Mutating an antibody Fv against a bacterial nucleotidyltransferase domain-containing protein

The starting design is an antibody Fv that sits on its target, a bacterial nucleotidyltransferase domain-containing protein, mainly through its heavy chain loops. All structures and outcomes here are computed predictions, not measurements. Numbering runs sequentially along each chain.

Target: MTMSMSMAVATDIEDKVRRFLRLASGKIRIVQAYLFGSSAKGTRHEWSDIDIAIVSPDFSGDPFEDSKLFFPFILQVDRAIEVHPFRPEAFTEANPFVKEILASGVPVEVVSLE

Starting design: VH: QVHLVQSGAEVKEPGSSVTVSCKASGGTSSFGGFSWVRQAPGQGLEWMGGIVPFLETATSAQRFQGRVTFTADESTTTVYMDLSSLRSDDTAVYYCARTQGNKPDSSTGYTYFSLASWGQGTLVTVSS VL: EIVMTQSPATLSLSSGERATLSCRASRSIGSGLAWYQQKPGQAPRLLIYDASNRATGFSARFAGSGSGTEFTLTISSLQSEDSAIYYCQQTYDLSSRTFGQGTKVEIK

Modelled complex:
């Protein structure tokens, strides 16, 4: 096995992100996901959040309602997971937060289940 | 640069199955996906489907529904295509390809995944 | 399913001429289009991604443009090594990443 090119992401973080995204993909149509923040840069310590941006046309655009979809999955996988939902049209560099995600985040390809 | 090496050519009887392997090396992201594309002799490219090994999720093109399975072995960085119930019109070169995503489209917000690296191809011949 | 239509089927030109290849999508795909070059006996190579971005290893003579439903690949000064079949592919619908039928470019 070749060592992962994204060695900034620890193996335990990858496992948690995998488990979470599988659950989330069963709930909504995810068109893109990004791992960002300290977990993406390899600067994570024990208390760090696992920041995941999720882009979906199925989000309502209400941050509270959209985030609420994931509470059961966060509790099942790891309470450190912090989900940042976006509708596709809101996921642009005009938003400084999105610009930061795109500059330093690790993209995760997502394919809807058949 | 990702390098993809596929298993060797196969000659198969109608009704049988074939498995083509594709081993990735050289800087592979654990988050990316693979597509399988075939090309019958003298014909164009046909997308068969793909797999995202990280998520253990796969999608197949509708025309292969029920006949194709995509699997992956992360420990060996190898992906597999299994095509069953072979018929003579399945004779083709089968390619694996590694996807790569780039910056989102500023107008749609979608990230598109192109086939950035390709294996050498595997000829599967189904005798008539 | 999104249908991709390429034209012309064959483009036969002299060295140094400008080649223009067209690709049309059956519905809007934004910039979700890739172009591939395939020479005889070889695997395809990614040439253009996201409609207009040239892949590493290709000359600036290759330029992609378009969005929505109409896309163009231009080769500004055709050279002998550009003789190949060119395929477009929509990358917008990740569950069905269909290819066009191809355009064969030949040097007279």
């Amino acid at each position: 096995m070749t060592m992962s090119m994204s060695m900034a992401v620890a193996t335990d973080i990858e496992d948690k992100v995998r488990r979470f995204l599988r659950l989330a993909s069963g709930k909504i149509r995810i068109v893109q996901a990004y791992l960002f923040g300290s977990s993406a840069k390899g600067t994570r310590h024990e208390w760090s959040d696992i920041d995941i941006a999720i882009v979906s046309p199925d989000f309502s655009g209400d941050p509270f309602e959209d985030s609420k979809l994931f509470f059961p999955f966060i509790l099942q996988v790891d309470r450190a997971i912090e989900v940042h939902p976006f509708r596709p049209e809101a996921f642009t560099e005009a938003n400084p937060f999105v610009k930061e995600i795109l500059a330093s985040g690790v993209p995760v390809e997502v394919v809807s289940l058949e | 640069q990702v390098h993809l090496v596929q298993s060797g050519a196969e000659v198969k009887e109608p009704g049988s199955s074939v498995t083509v392997s594709c081993k990735a090396s050289g800087g592979t992201s654990s988050f990316g996906g693979f597509s399988w594309v075939r090309q019958a002799p003298g014909q164009g490219l046909e997308w068969m489907g793909g797999i995202v090994p990280f998520l253990e999720t796969a999608t197949s093109a509708q025309r292969f529904q029920g006949r194709v399975t995509f699997t992956a072995d992360e420990s060996t960085t190898t992906v597999y295509m299994d095509l069953s119930s072979l018929r003579s019109d399945d004779t083709a070169v089968y390619y694996c390809a590694r996807t790569q995503g780039n910056k989102p489209d500023s107008s749609t917000g979608y990230t598109y995944f192109s086939l950035a690296s390709w294996g050498q191809g595997t000829l599967v011949t189904v005798s008539s | 399913e999104i249908v991709m239509t390429q034209s012309p089927a064959t483009l036969s030109l002299s060295s140094g001429e400008r080649a223009t290849l067209s690709c049309r999508a059956s519905r809007s795909i934004g910039s979700g289009l890739a172009w591939y070059q395939q020479k005889p006996g070889q695997a395809p190579r990614l040439l253009i991604y996201d409609a207009s971005n040239r892949a590493t290893g290709f000359s600036a003579r290759f330029a992609g443009s378009g969005s929505g439903t109409e896309f163009t690949l231009t080769i500004s000064s055709l050279q002998s090594e550009d003789s190949a079949i060119y395929y477009c592919q929509q990358t917008y619908d990740l569950s069905s990443r269909t290819f066009g039928q191809g355009t064969k470019v030949e040097i007279k």

Target Glu109 lies at the center of the interface, hydrogen bonding with heavy Thr99 and the backbone of heavy Phe31 and Gly33, and forming a salt bridge with light Arg97. On one side, heavy Phe54 and Leu55 of CDR-H2 rest against the target helix spanning Glu14 to Arg22. Elsewhere, CDR-H3 sets heavy Pro104 against target Phe91 and Leu102, and heavy Tyr110 against target Val31 and Pro88. Each trial mutates the best design so far, called the reference.

Trial 1 changes heavy Thr108 to Tyr. Relative to the reference, this weakens the predicted association. The threonine only grazes target Pro88, and the variant cannot be placed reliably on the target. So slight a contact does not explain the loss, though the loop may have no room for a ring.

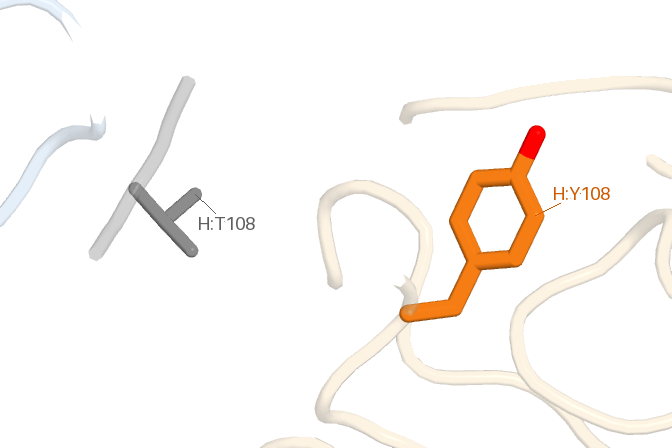
Heavy Thr108 to Tyr, with the old side chain gray and the new orange; target residues, blue in other close-ups, are too distant to appear. Here and below, any dashes link polar atoms that lie close in one sampled model; the text counts only contacts that most of the models share.

Trial 2 changes heavy Gly32 to Pro, Thr99 to Ile, Asn102 to Asp and Tyr110 to Lys. The binder shows a predicted loss of affinity, and its placement is uncertain. Isoleucine lacks the hydroxyl that bonds to target Glu109, and lysine brings a charge where a ring lay against target Val31 and Pro88. Either could contribute.

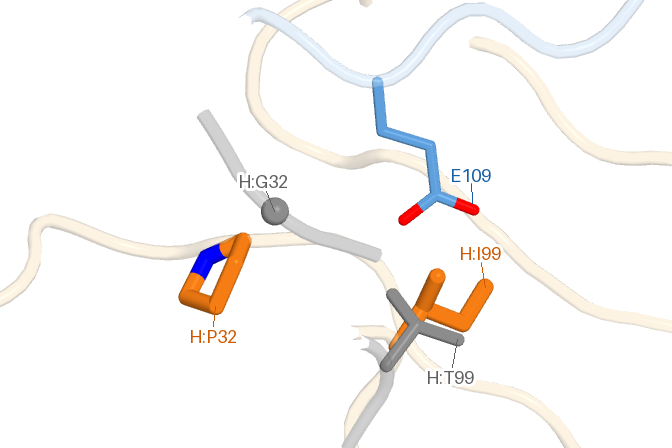
Heavy Thr99 to Ile and Gly32 to Pro beside target Glu109.

Trial 3 changes heavy Gly33 to Met, Thr57 to Ile, Thr108 to Gly and Gly109 to Pro. The set is predicted to be affinity-lowering, and no dependable pose emerges. Heavy Gly33 bonds through its backbone to target Glu109, while heavy Gly109 skims target Pro88 and Phe91. Glycine permits close approaches and unusual backbone angles, which the replacements may prevent.

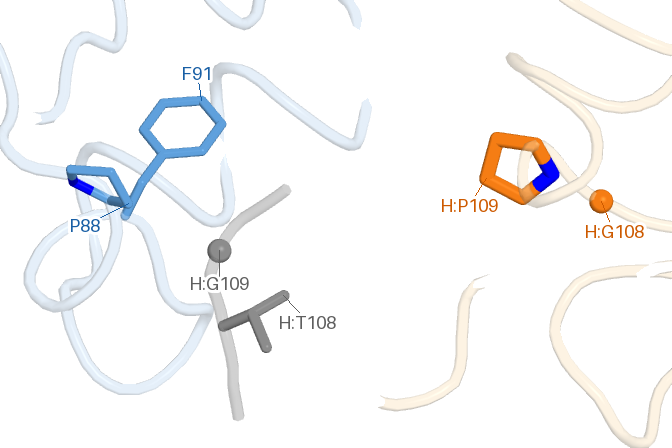
Heavy Gly109 to Pro and Thr108 to Gly near target Pro88 and Phe91.

Trial 4 changes heavy Gly27 to Asp, Leu55 to Met, Thr99 to Tyr and Gly109 to Leu. Predicted affinity is reduced. The new contacts are unresolved, but tyrosine may be too bulky for the place threonine fills beside target Glu109. The effect of replacing heavy Leu55, which lies against target Leu21 and Val110, cannot be separated out.

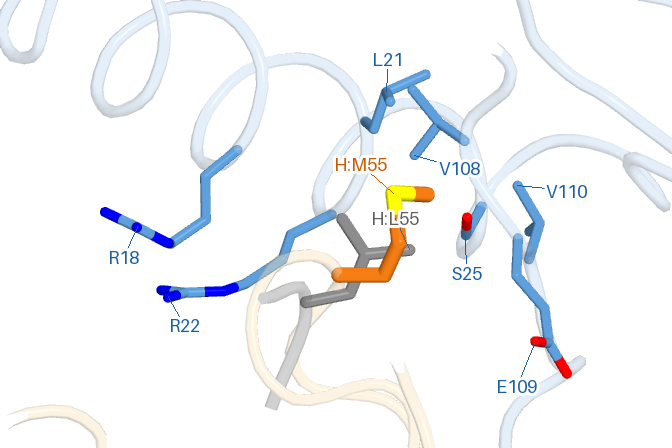
Heavy Leu55 to Met among target Arg18, Leu21, Arg22 and Val110.

Trial 5 changes heavy Phe113 to Tyr. The model suggests that affinity is higher than before, and this variant replaces the starting design as the reference. The ring stays against target Glu109 but no longer leans on target Gln32, while heavy Val52 and light Leu94 gain contact with target Val110. The added hydroxyl is the only change. It plausibly suits these polar neighbors, although this model shows no new hydrogen bond.

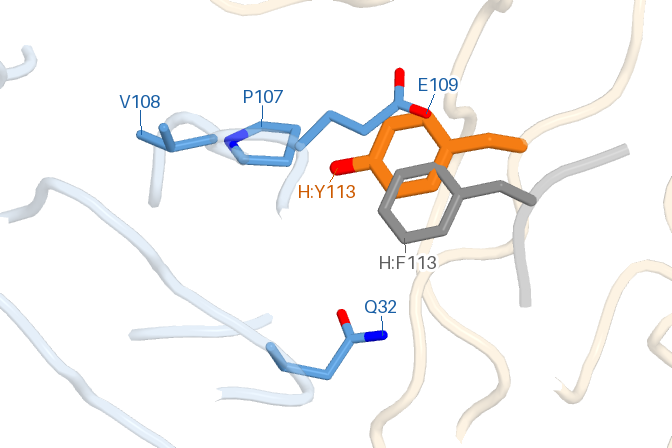
Heavy Phe113 to Tyr with target Gln32 and Glu109.

Trial 6 changes heavy Ser30 to Arg, Gly32 to Gln, Val52 to Ile and Leu55 to Met. Together they strengthen the modelled association and are carried forward. Arginine turns a hydrogen bond with target Glu14 into a salt bridge, despite nearing the like charge of target Arg18. Isoleucine keeps the contacts with target Glu109 through Val111, methionine adds packing against target Arg22, and glutamine brushes target Pro107. The pose shifts, and heavy Glu56 loses its salt bridge to target Arg22. Charge pairing and fuller packing may outweigh that cost.

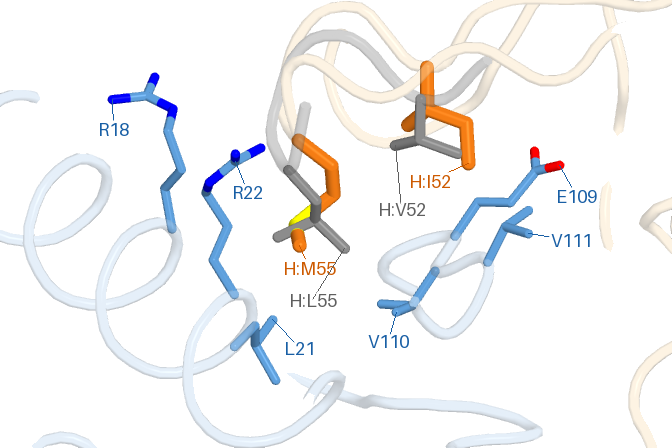
Heavy Leu55 to Met and Val52 to Ile with target Leu21, Arg22 and Glu109 through Val111.

Trial 7 changes heavy Asn102 to Gly, Asp105 to Ser and Thr108 to Gly. Compared with the reference, the binder shows a large predicted loss of affinity. In a shifted pose, heavy Gly102 gains a backbone hydrogen bond to target Tyr34 and heavy Glu56 regains its salt bridge, but heavy Tyr113 loses a hydrogen bond it makes to target Gln32 in the reference. These exchanges hardly explain so large a drop; the added glycines may loosen CDR-H3.

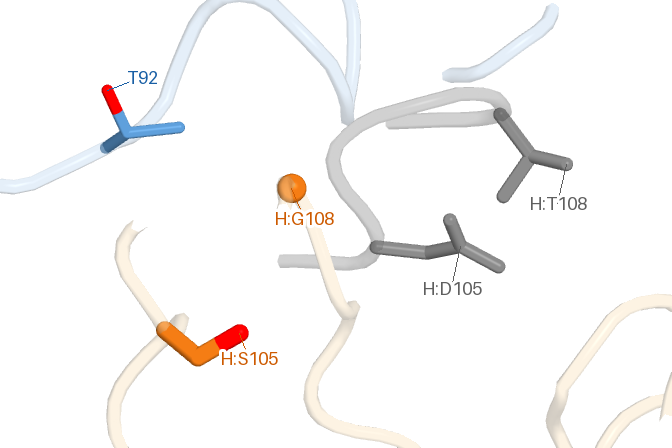
Heavy Thr108 to Gly and Asp105 to Ser near target Thr92.

Trial 8 changes heavy Gly33 to His and Ile52 to Pro, with light Leu94 to Asp and Arg97 to Tyr. The variant is predicted to be strongly affinity-lowering and has no trustworthy pose. Heavy Gly33, heavy Ile52 and light Arg97 all engage target Glu109. Removing that glutamate's positive partner while adding an acid nearby is a plausible cause.

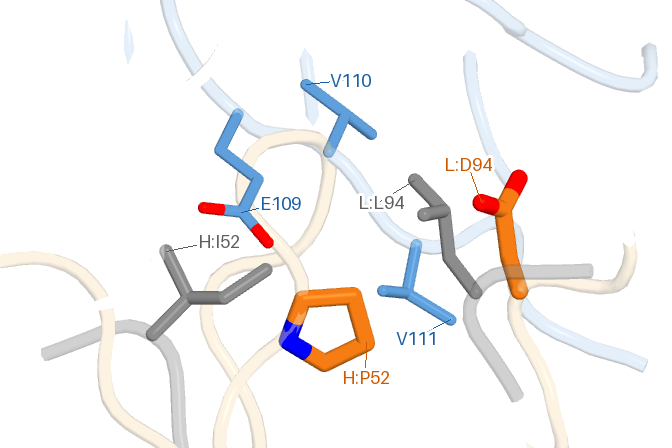
Heavy Ile52 to Pro and light Leu94 to Asp beside target Glu109 through Val111.

Trial 9 changes heavy Phe54 to Tyr, Thr99 to Val, Ser107 to Pro and Tyr110 to Glu. Computed affinity falls sharply, and the new contacts are uncertain. Heavy Phe54 nestles against target Val17 and Val108, where a hydroxyl may be unwelcome. Valine cannot keep the side-chain bond to target Glu109, and glutamate seems a poor match for nonpolar target Val31 and Pro88.

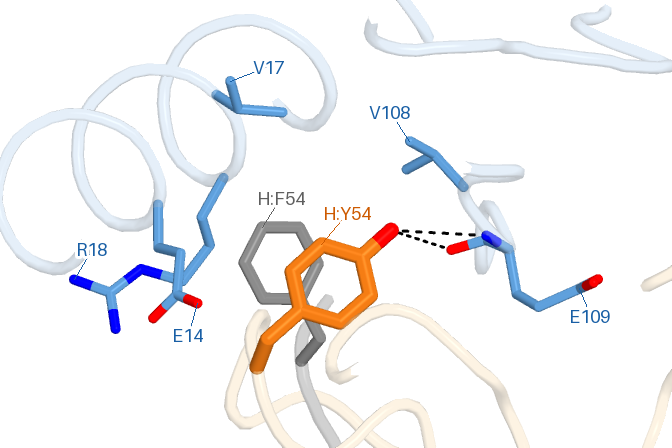
Heavy Phe54 to Tyr among target Glu14, Val17, Arg18 and Val108.

Trial 10 changes heavy Thr59 to Ser, Thr99 to Ala, Pro104 to Ser and Tyr110 to Phe. The model puts affinity lower than before. The pose shifts and phenylalanine finds new neighbors, including target Val55 and Phe91. However, heavy Ser104 gives up proline's hold on target Phe91 and Leu102, alanine drops the bond to target Glu109, and heavy Tyr113 loses its bond to target Gln32. These losses probably dominate.

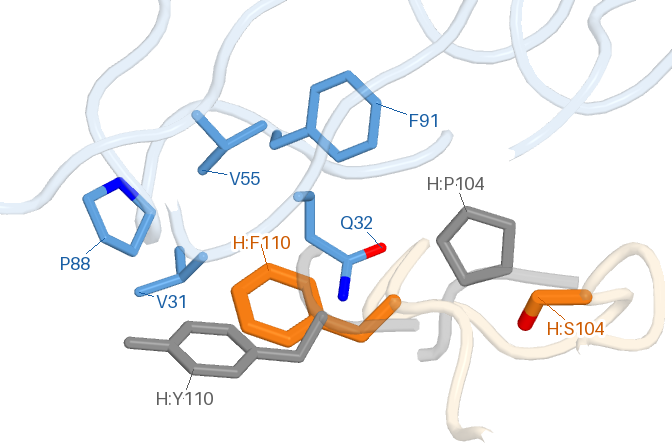
Heavy Tyr110 to Phe and Pro104 to Ser with target Val31, Val55, Pro88 and Phe91.

Trial 11 changes heavy Arg30 to Ser, Ile52 to Val, Thr111 to Ser and Tyr113 to Phe. This weakens the predicted association. Heavy Ser111 gains a hydrogen bond to target Gln32, but the tyrosine's bond to that residue disappears, as do the salt bridge to target Glu14 and packing against target Val110 and Val111. Three of these mutations undo earlier ones, which supports their value as a group.

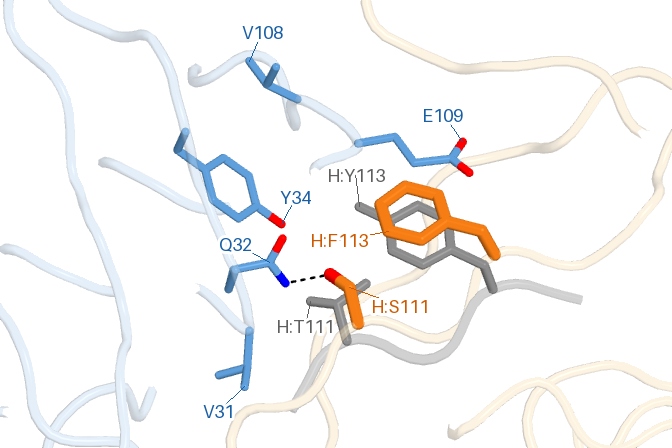
Heavy Tyr113 to Phe and Thr111 to Ser near target Gln32, Tyr34 and Glu109.

Trial 12 changes heavy Thr99 to Ser and Ser107 to Lys, with light Leu94 to Thr. The binder shows a predicted gain in affinity and becomes the reference. The contacts do not explain why: serine only brushes target Glu109 where threonine bonded to it, and light Thr94 just reaches target Ser112. Lysine approaches target Glu89, so a loose charge attraction may help.

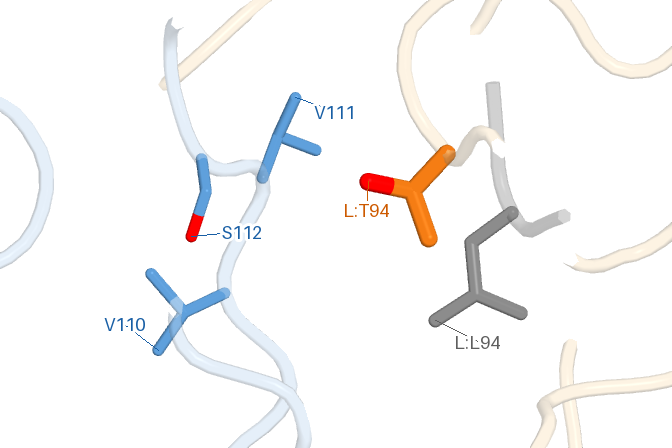
Light Leu94 to Thr beside target Val110, Val111 and Ser112.

Trial 13 changes heavy Ser99 to Tyr, Thr108 to Ile, Gly109 to Ala and Tyr113 to Phe. The set is computed to be strongly affinity-lowering, with no settled pose. Phenylalanine cannot hydrogen bond to target Gln32, and tyrosine may crowd target Glu109. The other mutations may disturb a backbone hydrogen bond that now joins heavy Thr108 to target Glu89.

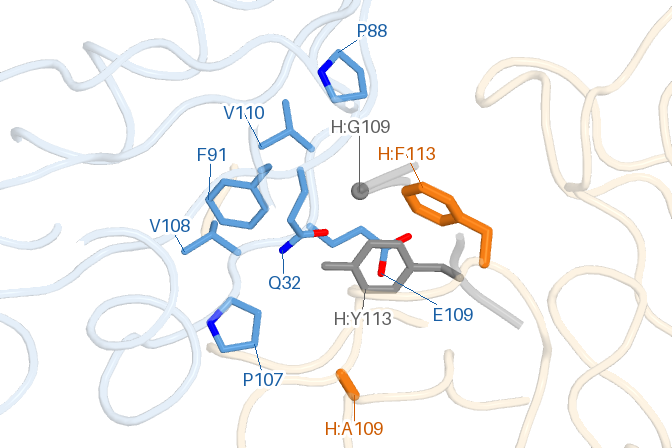
Heavy Tyr113 to Phe and Gly109 to Ala with target Gln32, Pro88, Phe91 and Glu109.

Trial 14 changes heavy Thr108 to Gly, with light Ser31 to Thr and Thr94 to Ser. Expected affinity is greatly reduced, and the binder cannot be positioned with confidence. The light chain mutations are conservative and affect residues with little or no target contact. Suspicion therefore falls on the glycine, which may relax the backbone that meets target Glu89.

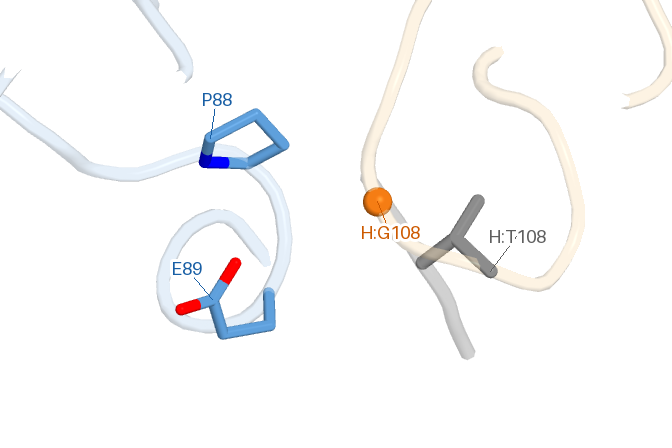
Heavy Thr108 to Gly beside target Pro88 and Glu89.

Trial 15 changes heavy Arg30 to Leu, Ser106 to Trp and Thr108 to Ile. The model suggests far lower affinity and offers no reliable placement. Leucine cannot form the salt bridge to target Glu14, tryptophan adds bulk where serine skimmed target Thr92, and the threonine beside target Glu89 is again replaced. Any of these could matter.

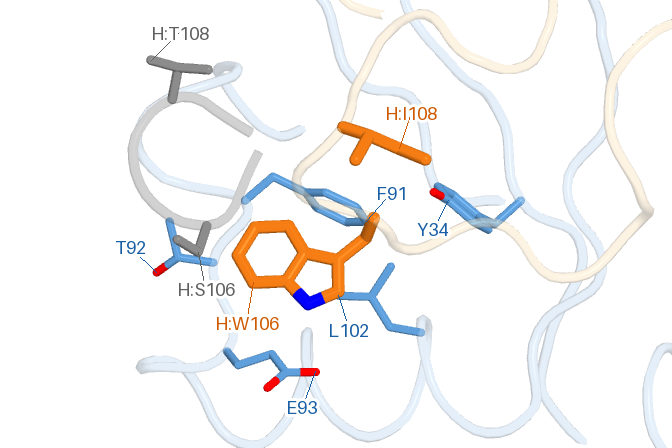
Heavy Ser106 to Trp and Thr108 to Ile near target Phe91, Thr92 and Glu93.

Trial 16 changes heavy Asn102 to Gly, Asp105 to Ser and Tyr110 to Ile, with light Thr94 to Ser. These strengthen the predicted association and are kept. Heavy Ser105 and Ile110 form backbone-to-backbone hydrogen bonds with target Glu93 and Pro88 respectively, and isoleucine retains nonpolar contact with that proline. Light Ser94 bonds to the backbone of target Ser112, while heavy Thr108 loses its bond to target Glu89. All but the isoleucine appear in trial 7 or 14 alongside heavy Thr108 to Gly, which suggests, without proving, that this glycine drives those losses.

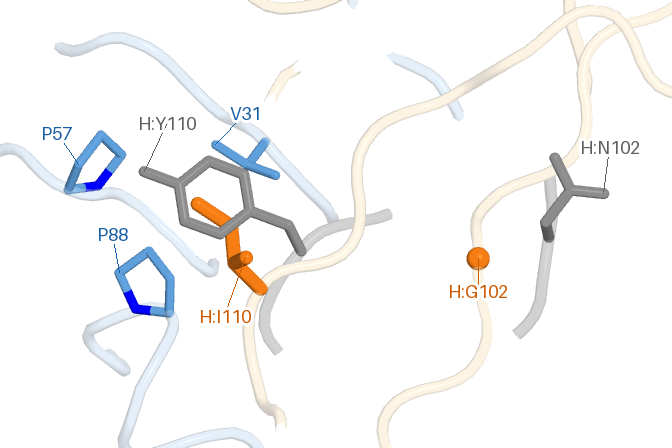
Heavy Tyr110 to Ile and Asn102 to Gly with target Val31, Pro57 and Pro88.

The trial 16 variant is the best overall, with a confidently modelled interface and predicted binding far better than at the start. It carries heavy Arg30, Gln32, Ile52, Met55, Ser99, Gly102, Ser105, Lys107, Ile110 and Tyr113, together with light Ser94.

Final design: VH: QVHLVQSGAEVKEPGSSVTVSCKASGGTSRFQGFSWVRQAPGQGLEWMGGIIPFMETATSAQRFQGRVTFTADESTTTVYMDLSSLRSDDTAVYYCARSQGGKPSSKTGITYYSLASWGQGTLVTVSS VL: EIVMTQSPATLSLSSGERATLSCRASRSIGSGLAWYQQKPGQAPRLLIYDASNRATGFSARFAGSGSGTEFTLTISSLQSEDSAIYYCQQTYDSSSRTFGQGTKVEIK

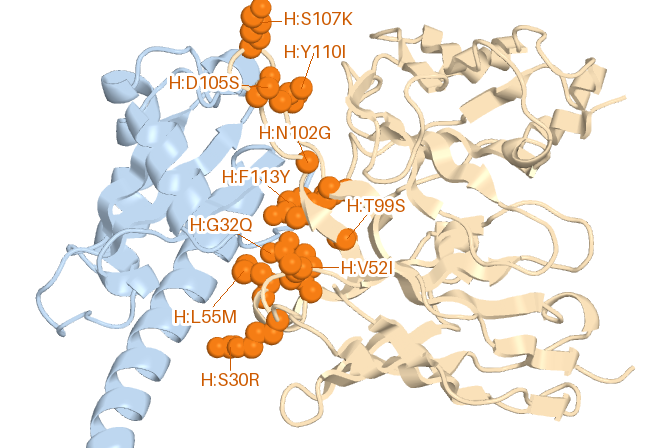
The final complex, with the target pale blue, the binder pale orange and side chains that differ from the start as orange spheres.

The predictions favor a binder that surrounds target Glu109 with the backbone of heavy Phe31 and Gly33, a small hydroxyl side chain at heavy 99 and the positive charge of light Arg97. Beside them belongs heavy Tyr113, which reaches target Gln32 and is the only gain tested alone. Along the target helix and neighboring surface, they favor nonpolar heavy Ile52, Phe54 and Met55, with heavy Arg30 pairing with target Glu14 and heavy Glu56 with target Arg18 and Arg22. In CDR-H3, heavy Pro104 covers target Phe91 and Leu102, and heavy Ile110 suits target Pro88.

The predictions argue against replacing heavy Thr108, since every variant that does so fares worse. With less certainty, because the mutations come in groups, they also disfavor replacing heavy Gly33, heavy Gly109 or light Arg97, putting a bulky or nonpolar residue at heavy 99, and placing a charge at heavy 110.